Scientist: The target is the BRCT domain-containing protein from Metamycoplasma equirhinis.

Target sequence: MYKHKEELEKISNMGKKFIEKLLNNIEEVKNISFHKTLYSLGIKHIGIRASKLISKEVNSFKELINYDSNQFINIVDIGPKSVESLITYLEKNKEFLFYLDEYLNYEQKENKTNKLENLIFVITGTLSKPRNYFEKDIENNGGKISNSVSKKTSYLLCGENPGSKLIEAQKYNIKVIDKNEFKKFLEK

Starting binder: SNLSEEELEEEIKKLREIFFELQELLEEMKKGKFDKKKLKKIMKKAEKFPEAKDFLDFFKKVVKEGDEEAIFKMAFLLRAIILILIVLRMN

Backbone model:
């Protein structure tokens, strides 16, 4: 029993050392893409498109396993069979997935940048996602949110049925953008 | 990379085969159904990838000693290594 336990601990430590060496030998400063890691697992009904959609919401397997499955159907826009396959895989493979998280440094969602520094946004109308998602994207990239349009406003992020804020933006000659144009500001 | 897209895709295909065979082996071992011959075939395929060589040399010693729980842990680790090799080649 004690010899057996010592052998298993030696294997675990050797595994950790080998993986660290492997990652160091390839590129010390580069991080691994989470969506490519997720795709590489080969989960039934989870292709590259679904992996990218999932990776917009989470950036690790710990986050993914803890994500509210009911919210998944409404937010990630993947079919019910894909959600079922994903949940089943996560439950059966939790130990392996947590092991990967321990050793892999995933690319941050481009997230903590200054691409929008000194830019002030006002959001109006109905967008494809809750307003908080766009607010987080703006703040994570160095931008600011305002509740009202003024001469200091840089852009109006405009969804469906925008109301009086569109009129105010036009009055002040504020640039009006949709979600697709906003996404282009954040392209790598 | 200096490798062609076709060469990288072929390597990824071979690594994916190893990855899924290891998953199947590990699932069978959890059910008490260990196929040592199948493991040795998987390890032979993995030997074609130099990055795994030192790990596989150690794994062979563990297989020779025959401790099934130790073998399971080594196969689990090999599967993680293979996944990392797949992901690194997709860049």
């Amino acid at each position: 029993m004690y010899k057996h336990k010592e052998e298993l601990e030696k294997i675990s430590n050797m595994g950790k050392k080998f993986i660290e060496k492997l990652l160091n030998n390839i590129e010390e400063v580069k991080n691994i893409s989470f969506h490519k890691t997720l795709y590489s697992l080969g989960i039934k009904h989870i292709g590259i498109r679904a992996s990218k959609l999932i990776s917009k919401e989470v950036n690790s397997f710990k986050e993914l396993i803890n994500y509210d499955s009911n919210q998944f159907i409404n937010i990630v826009d993947i079919g019910p069979k894909s959600v079922e396959s994903l949940i089943t895989y996560l439950e059966k493979n939790k130990e392996f997935l947590f092991y990967l998280d321990e050793y892999l440094n995933y690319e941050q969602k481009e997230n903590k940048t200054n691409k929008l520094e000194n830019l002030i946004f006002v959001i109006t109308g109905t967008l494809s996602k809750p307003r908080n998602y766009f607010e987080k994207d703006i703040e994570n990239n160095g931008g600011k949110i305002s509740n009202s349009v003024s001469k200091k406003t840089s852009y109006l992020l405009c969804g469906e049925n925008p109301g009086s804020k569109l009129i105010e933006a036009q009055k002040y000659n504020i640039k009006v953008i949709d979600k697709n144009e906003f996404k282009k500001f954040l392209e790598k | 990379s200096n490798l062609s897209e076709e060469e990288l895709e072929e390597e990824i295909k071979k690594l994916r085969e190893i990855f899924f065979e290891l998953q199947e082996l590990l699932e069978e071992m959890k059910k008490g159904k260990f196929d040592k011959k199948k493991l040795k075939k998987i390890m032979k395929k993995a030997e074609k990838f130099p990055e795994a060589k030192d790990f596989l040399d150690f794994f062979k010693k563990v297989v020779k000693e025959g401790d099934e729980e130790a073998i399971f842990k080594m196969a689990f680790l090999l599967r993680a290594i293979i996944l990392i090799l797949i992901v690194l080649r997709m860049n």

All structures and effects of substitutions here are computed predictions, not measurements.

If we introduce A80D in the binder's fourth helix, should we expect an improvement?

Colleague: No, expect a steep decline. Alanine nestles against target F96 and Y99, whereas the aspartate variant cannot be placed reliably. Burying a charge against those rings is probably costly.

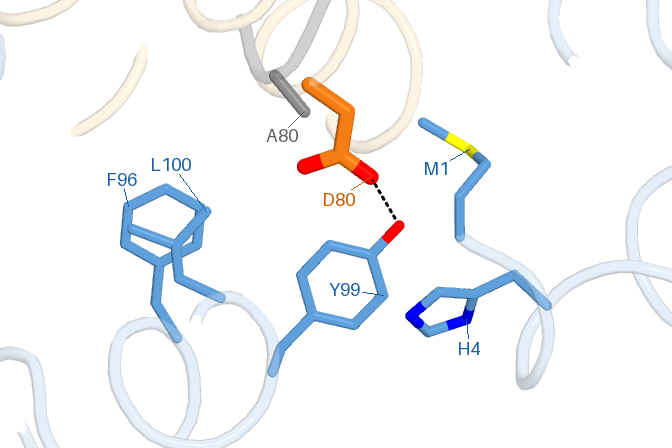
A80D near target F96, Y99 and L100, with the old side chain gray, the new one orange and target residues blue. Dashes in these pictures mark polar contacts in a single prediction; a bond that most other predictions lack is treated as absent in the text.

Scientist: Is binding preserved with E65A, in the third helix?

Colleague: Yes, it's predicted to be essentially preserved. Glutamate sits near the like-charged target E7, and alanine makes no consistent contact. Any repulsion relieved seems minor.

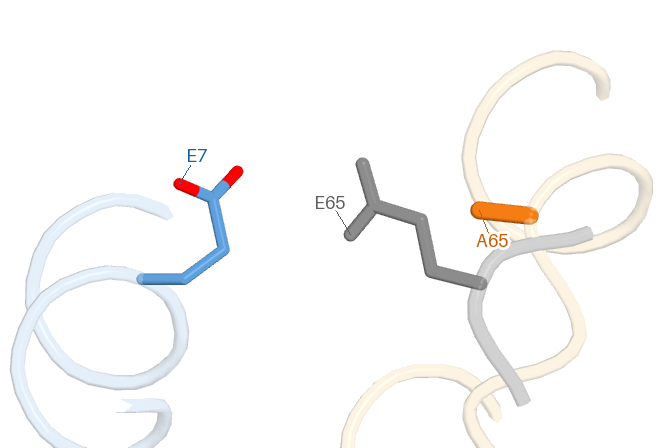
E65A with target E7.

Scientist: How does L77R, in the fourth helix, alter recognition?

Colleague: Predicted recognition improves, and this becomes the working design. Leucine lies against target I11, G15 and Y99. Arginine keeps Y99, reaches I19 and hydrogen-bonds to S12. Its long stem probably preserves nonpolar contact while its tip finds a polar partner.

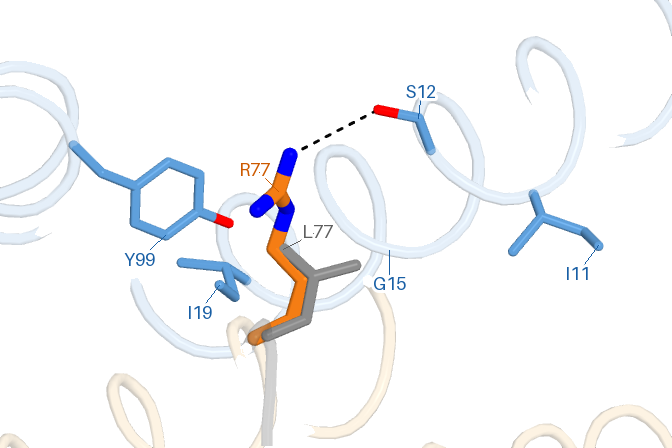
L77R with target I11, S12, G15, I19 and Y99.

Scientist: How does R79E, on the same helix, look for binding?

Colleague: Poor; predicted binding deteriorates, so arginine stays. Both side chains rest on target F96, so that contact doesn't explain it. A negative charge may suit the aromatic surroundings less well.

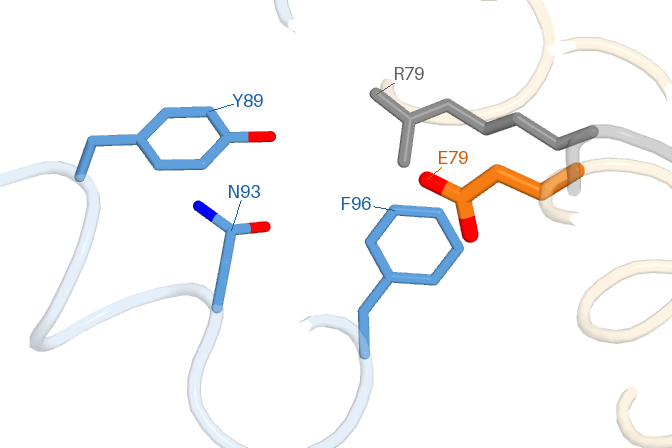
R79E with target Y89, N93 and F96.

Scientist: Should we expect F19L, in the first helix, to help?

Colleague: No, expect no meaningful change. Phenylalanine meets target L41 and F96, while leucine only grazes S40 and L41. Binder R79 gains a hydrogen bond to target Y89, which might compensate.

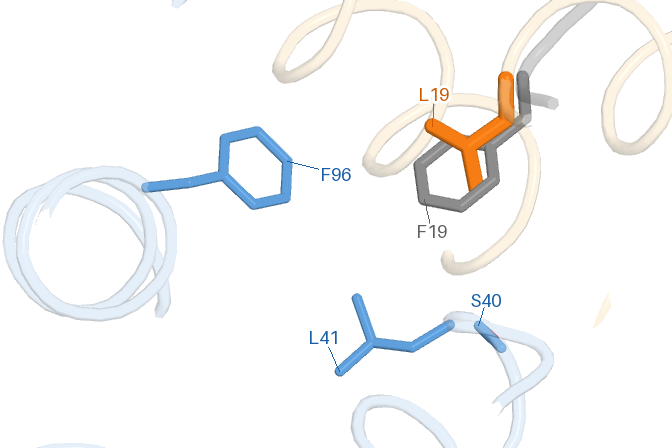
F19L with target S40, L41 and F96.

Scientist: Does binding survive F76I, in the fourth helix?

Colleague: It's predicted to be sharply reduced. Phenylalanine spreads across target E95, F96 and Y99, but isoleucine just brushes F96. A shorter, branched side chain apparently cannot cover this patch as a flat ring does.

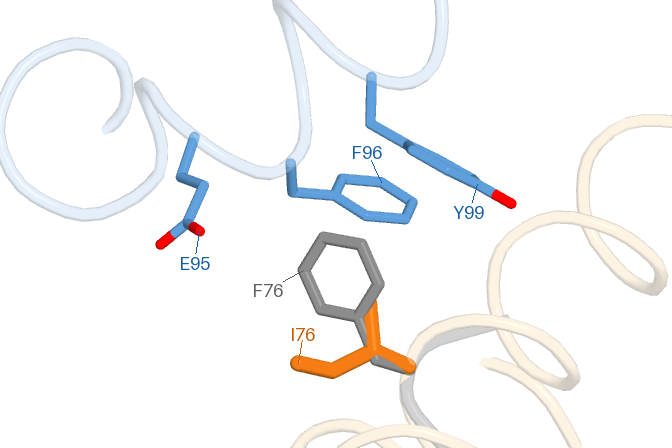
F76I with target E95, F96 and Y99.

Scientist: What does D54E, in the third helix, do to recognition?

Colleague: Modelled recognition is unchanged. Both residues touch target F18, and the longer glutamate adds a salt bridge to K21. Such pairs often bring little when water competes for the charges.

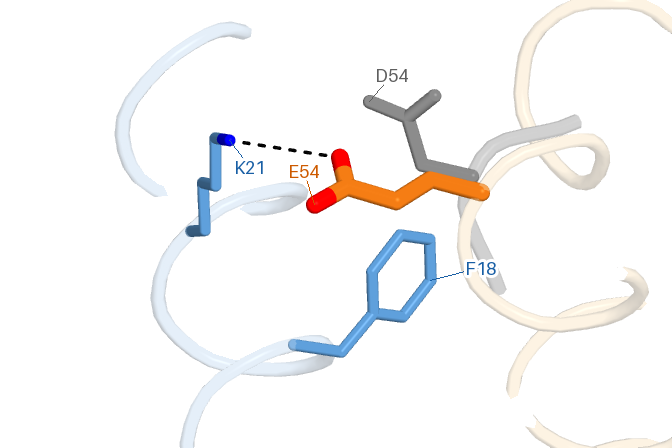
D54E with target F18 and K21.

Scientist: How does L83F, in the fourth helix, look?

Colleague: Promising: predicted binding improves, and it joins L77R in the working design. Phenylalanine keeps leucine's contacts with target S40, L41 and L100 and adds T37. The larger ring likely fills this partly hydrophobic hollow better.

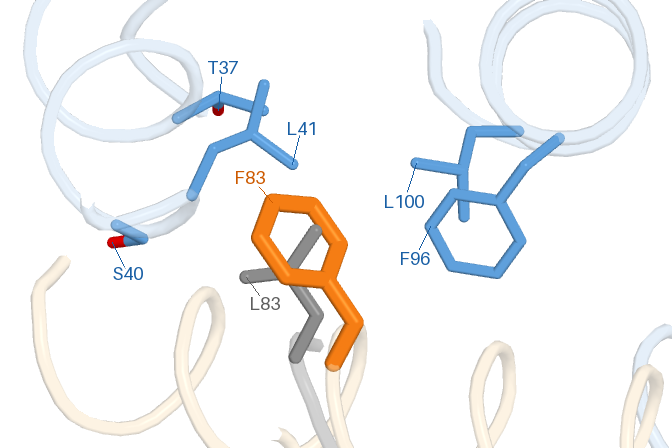
L83F with target T37, S40, L41, F96 and L100.

Scientist: Should we expect a gain from L88A, near that helix's end?

Colleague: Yes, improvement is expected, and it's carried forward. Leucine leans on target I26 and I32, while alanine only skims I26, E28 and V29. The local contacts don't explain the gain. Losing bulk may let the helix settle differently, since binder R79 now hydrogen-bonds to target Y89 and N93.

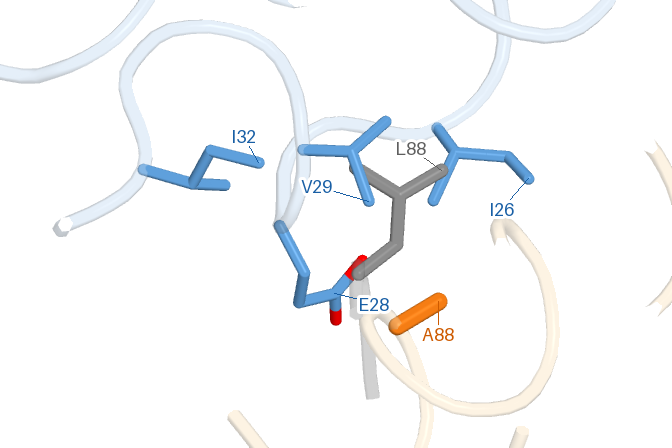
L88A with target I26, E28, V29 and I32.

Scientist: Is binding preserved with V62L, in the third helix?

Colleague: Yes, the prediction is about the same. Valine and leucine both contact target I11, so the extra carbon finds no new partner.

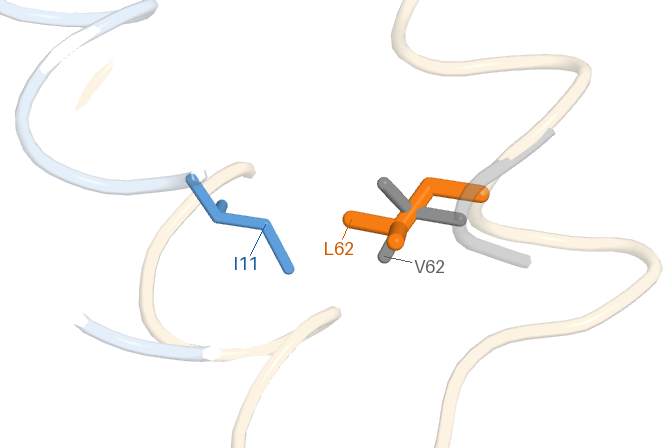
V62L with target I11.

Scientist: Back in the first helix, how does F19M alter recognition?

Colleague: Predicted recognition is unchanged. Flexible methionine retains target L41 but gives up F96, again suggesting the ring is dispensable.

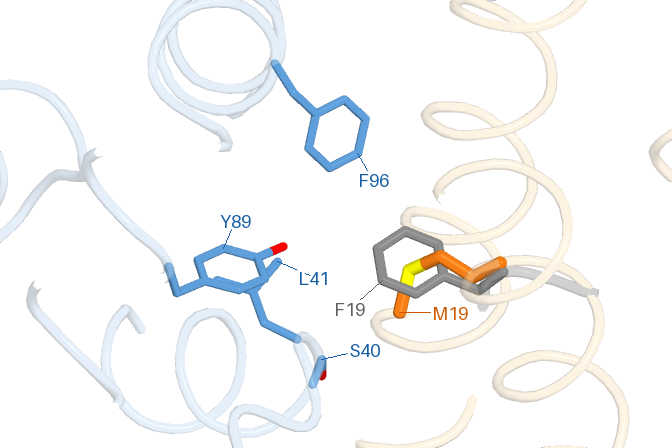
F19M with target S40, L41, Y89 and F96.

Scientist: And how does F19Y look?

Colleague: Unremarkable, with predicted binding unchanged. Tyrosine keeps target F96, loses L41 and hydrogen-bonds to Y89 through its hydroxyl. The position seems tolerant of sizeable uncharged residues, and phenylalanine stays.

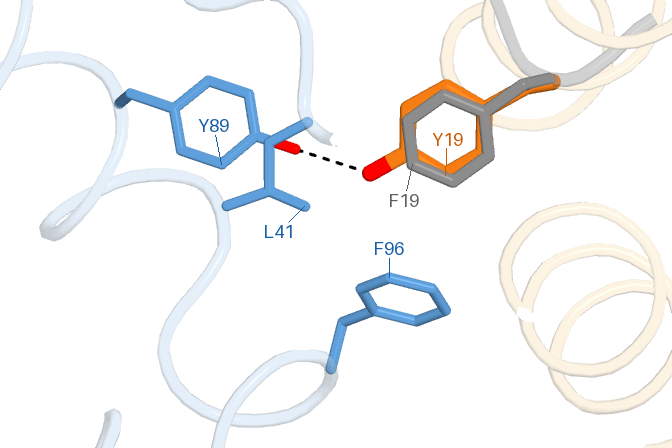
F19Y with target L41, Y89 and F96.

Scientist: Would A70M, early in the fourth helix, improve the binder?

Colleague: No, expect little difference. Alanine hardly reaches target L8 and I11, while methionine lies against both and E7. The added contact may be offset by the cost of immobilising a flexible side chain.

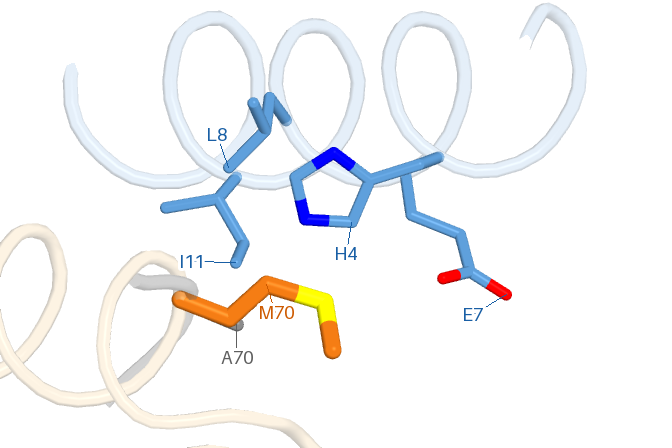
A70M with target H4, E7, L8 and I11.

Scientist: Does binding hold up with A52G, in the third helix?

Colleague: Yes, it's predicted to hold about steady. Alanine and glycine both merely graze target F18, so the methyl group seems to contribute little.

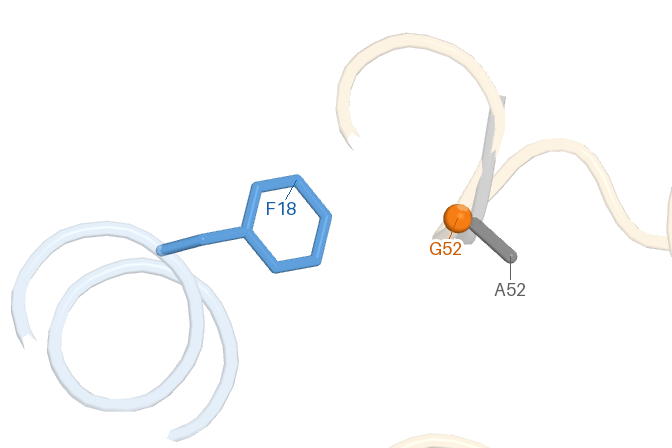
A52G with target F18.

Scientist: How does A80V, in the fourth helix, affect recognition?

Colleague: Predicted recognition worsens, so alanine stays. Valine keeps target F96 and Y99 and adds I19, but its branched bulk may crowd the site. Together with the aspartate round, this suggests a place for something small and nonpolar.

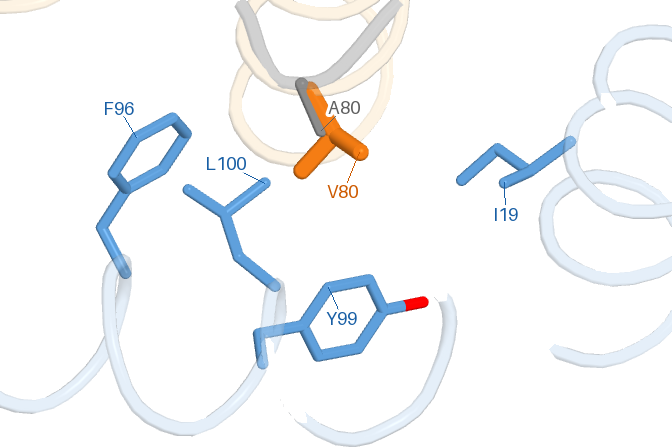
A80V with target I19, F96, Y99 and L100.

Scientist: How does F58Y, in the third helix, look for binding?

Colleague: Unremarkable; predicted binding stays about level. Phenylalanine contacts target I11 and M14, while tyrosine keeps only M14 and finds no hydrogen-bond partner on the target. It isn't carried forward.

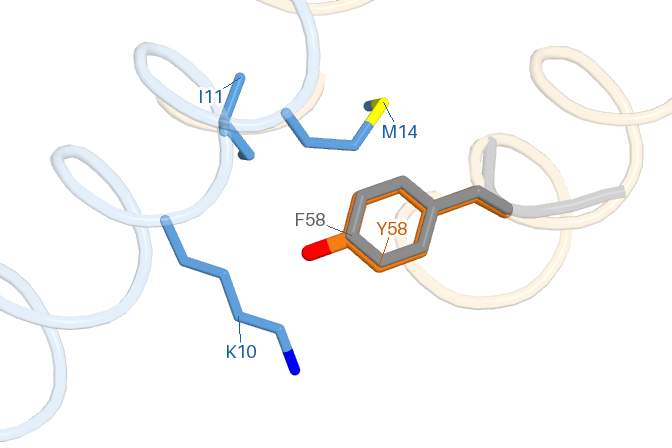
F58Y with target K10, I11 and M14.

Scientist: Which design comes out best overall?

Colleague: The one combining L77R, L83F and L88A. Its modelled interface is confident, and it's predicted to bind far better than the starting binder.

Its sequence is: SNLSEEELEEEIKKLREIFFELQELLEEMKKGKFDKKKLKKIMKKAEKFPEAKDFLDFFKKVVKEGDEEAIFKMAFRLRAIIFILIVARMN

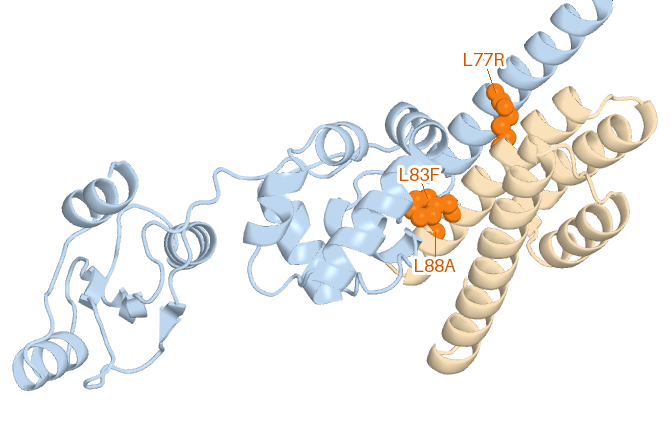
The final complex, with the target pale blue, the binder pale orange and side chains that differ from the start as orange spheres.

Scientist: So what does this target want from a binder?

Colleague: The predictions favor a closely fitted fourth helix. Against target F96 and Y99, they favor an aromatic ring at binder position 76 and a small alanine at 80. They prefer arginine at 77, reaching target S12, and at 79, reaching Y89 and N93. Position 83 suits a large hydrophobic ring beside target T37, L41 and L100, while 88 does better with alanine than leucine.

Binder F55, F58, V62 and M74 supply hydrophobic cover along target I11, M14 and F18, though F55 and M74 are untested. The substitutions tried at binder positions 19, 52, 54, 58, 62, 65 and 70 make little predicted difference, even when they add contacts. The predictions argue against negative charge at 79 or 80, extra bulk at 80, and trading the ring at 76 for a branched side chain.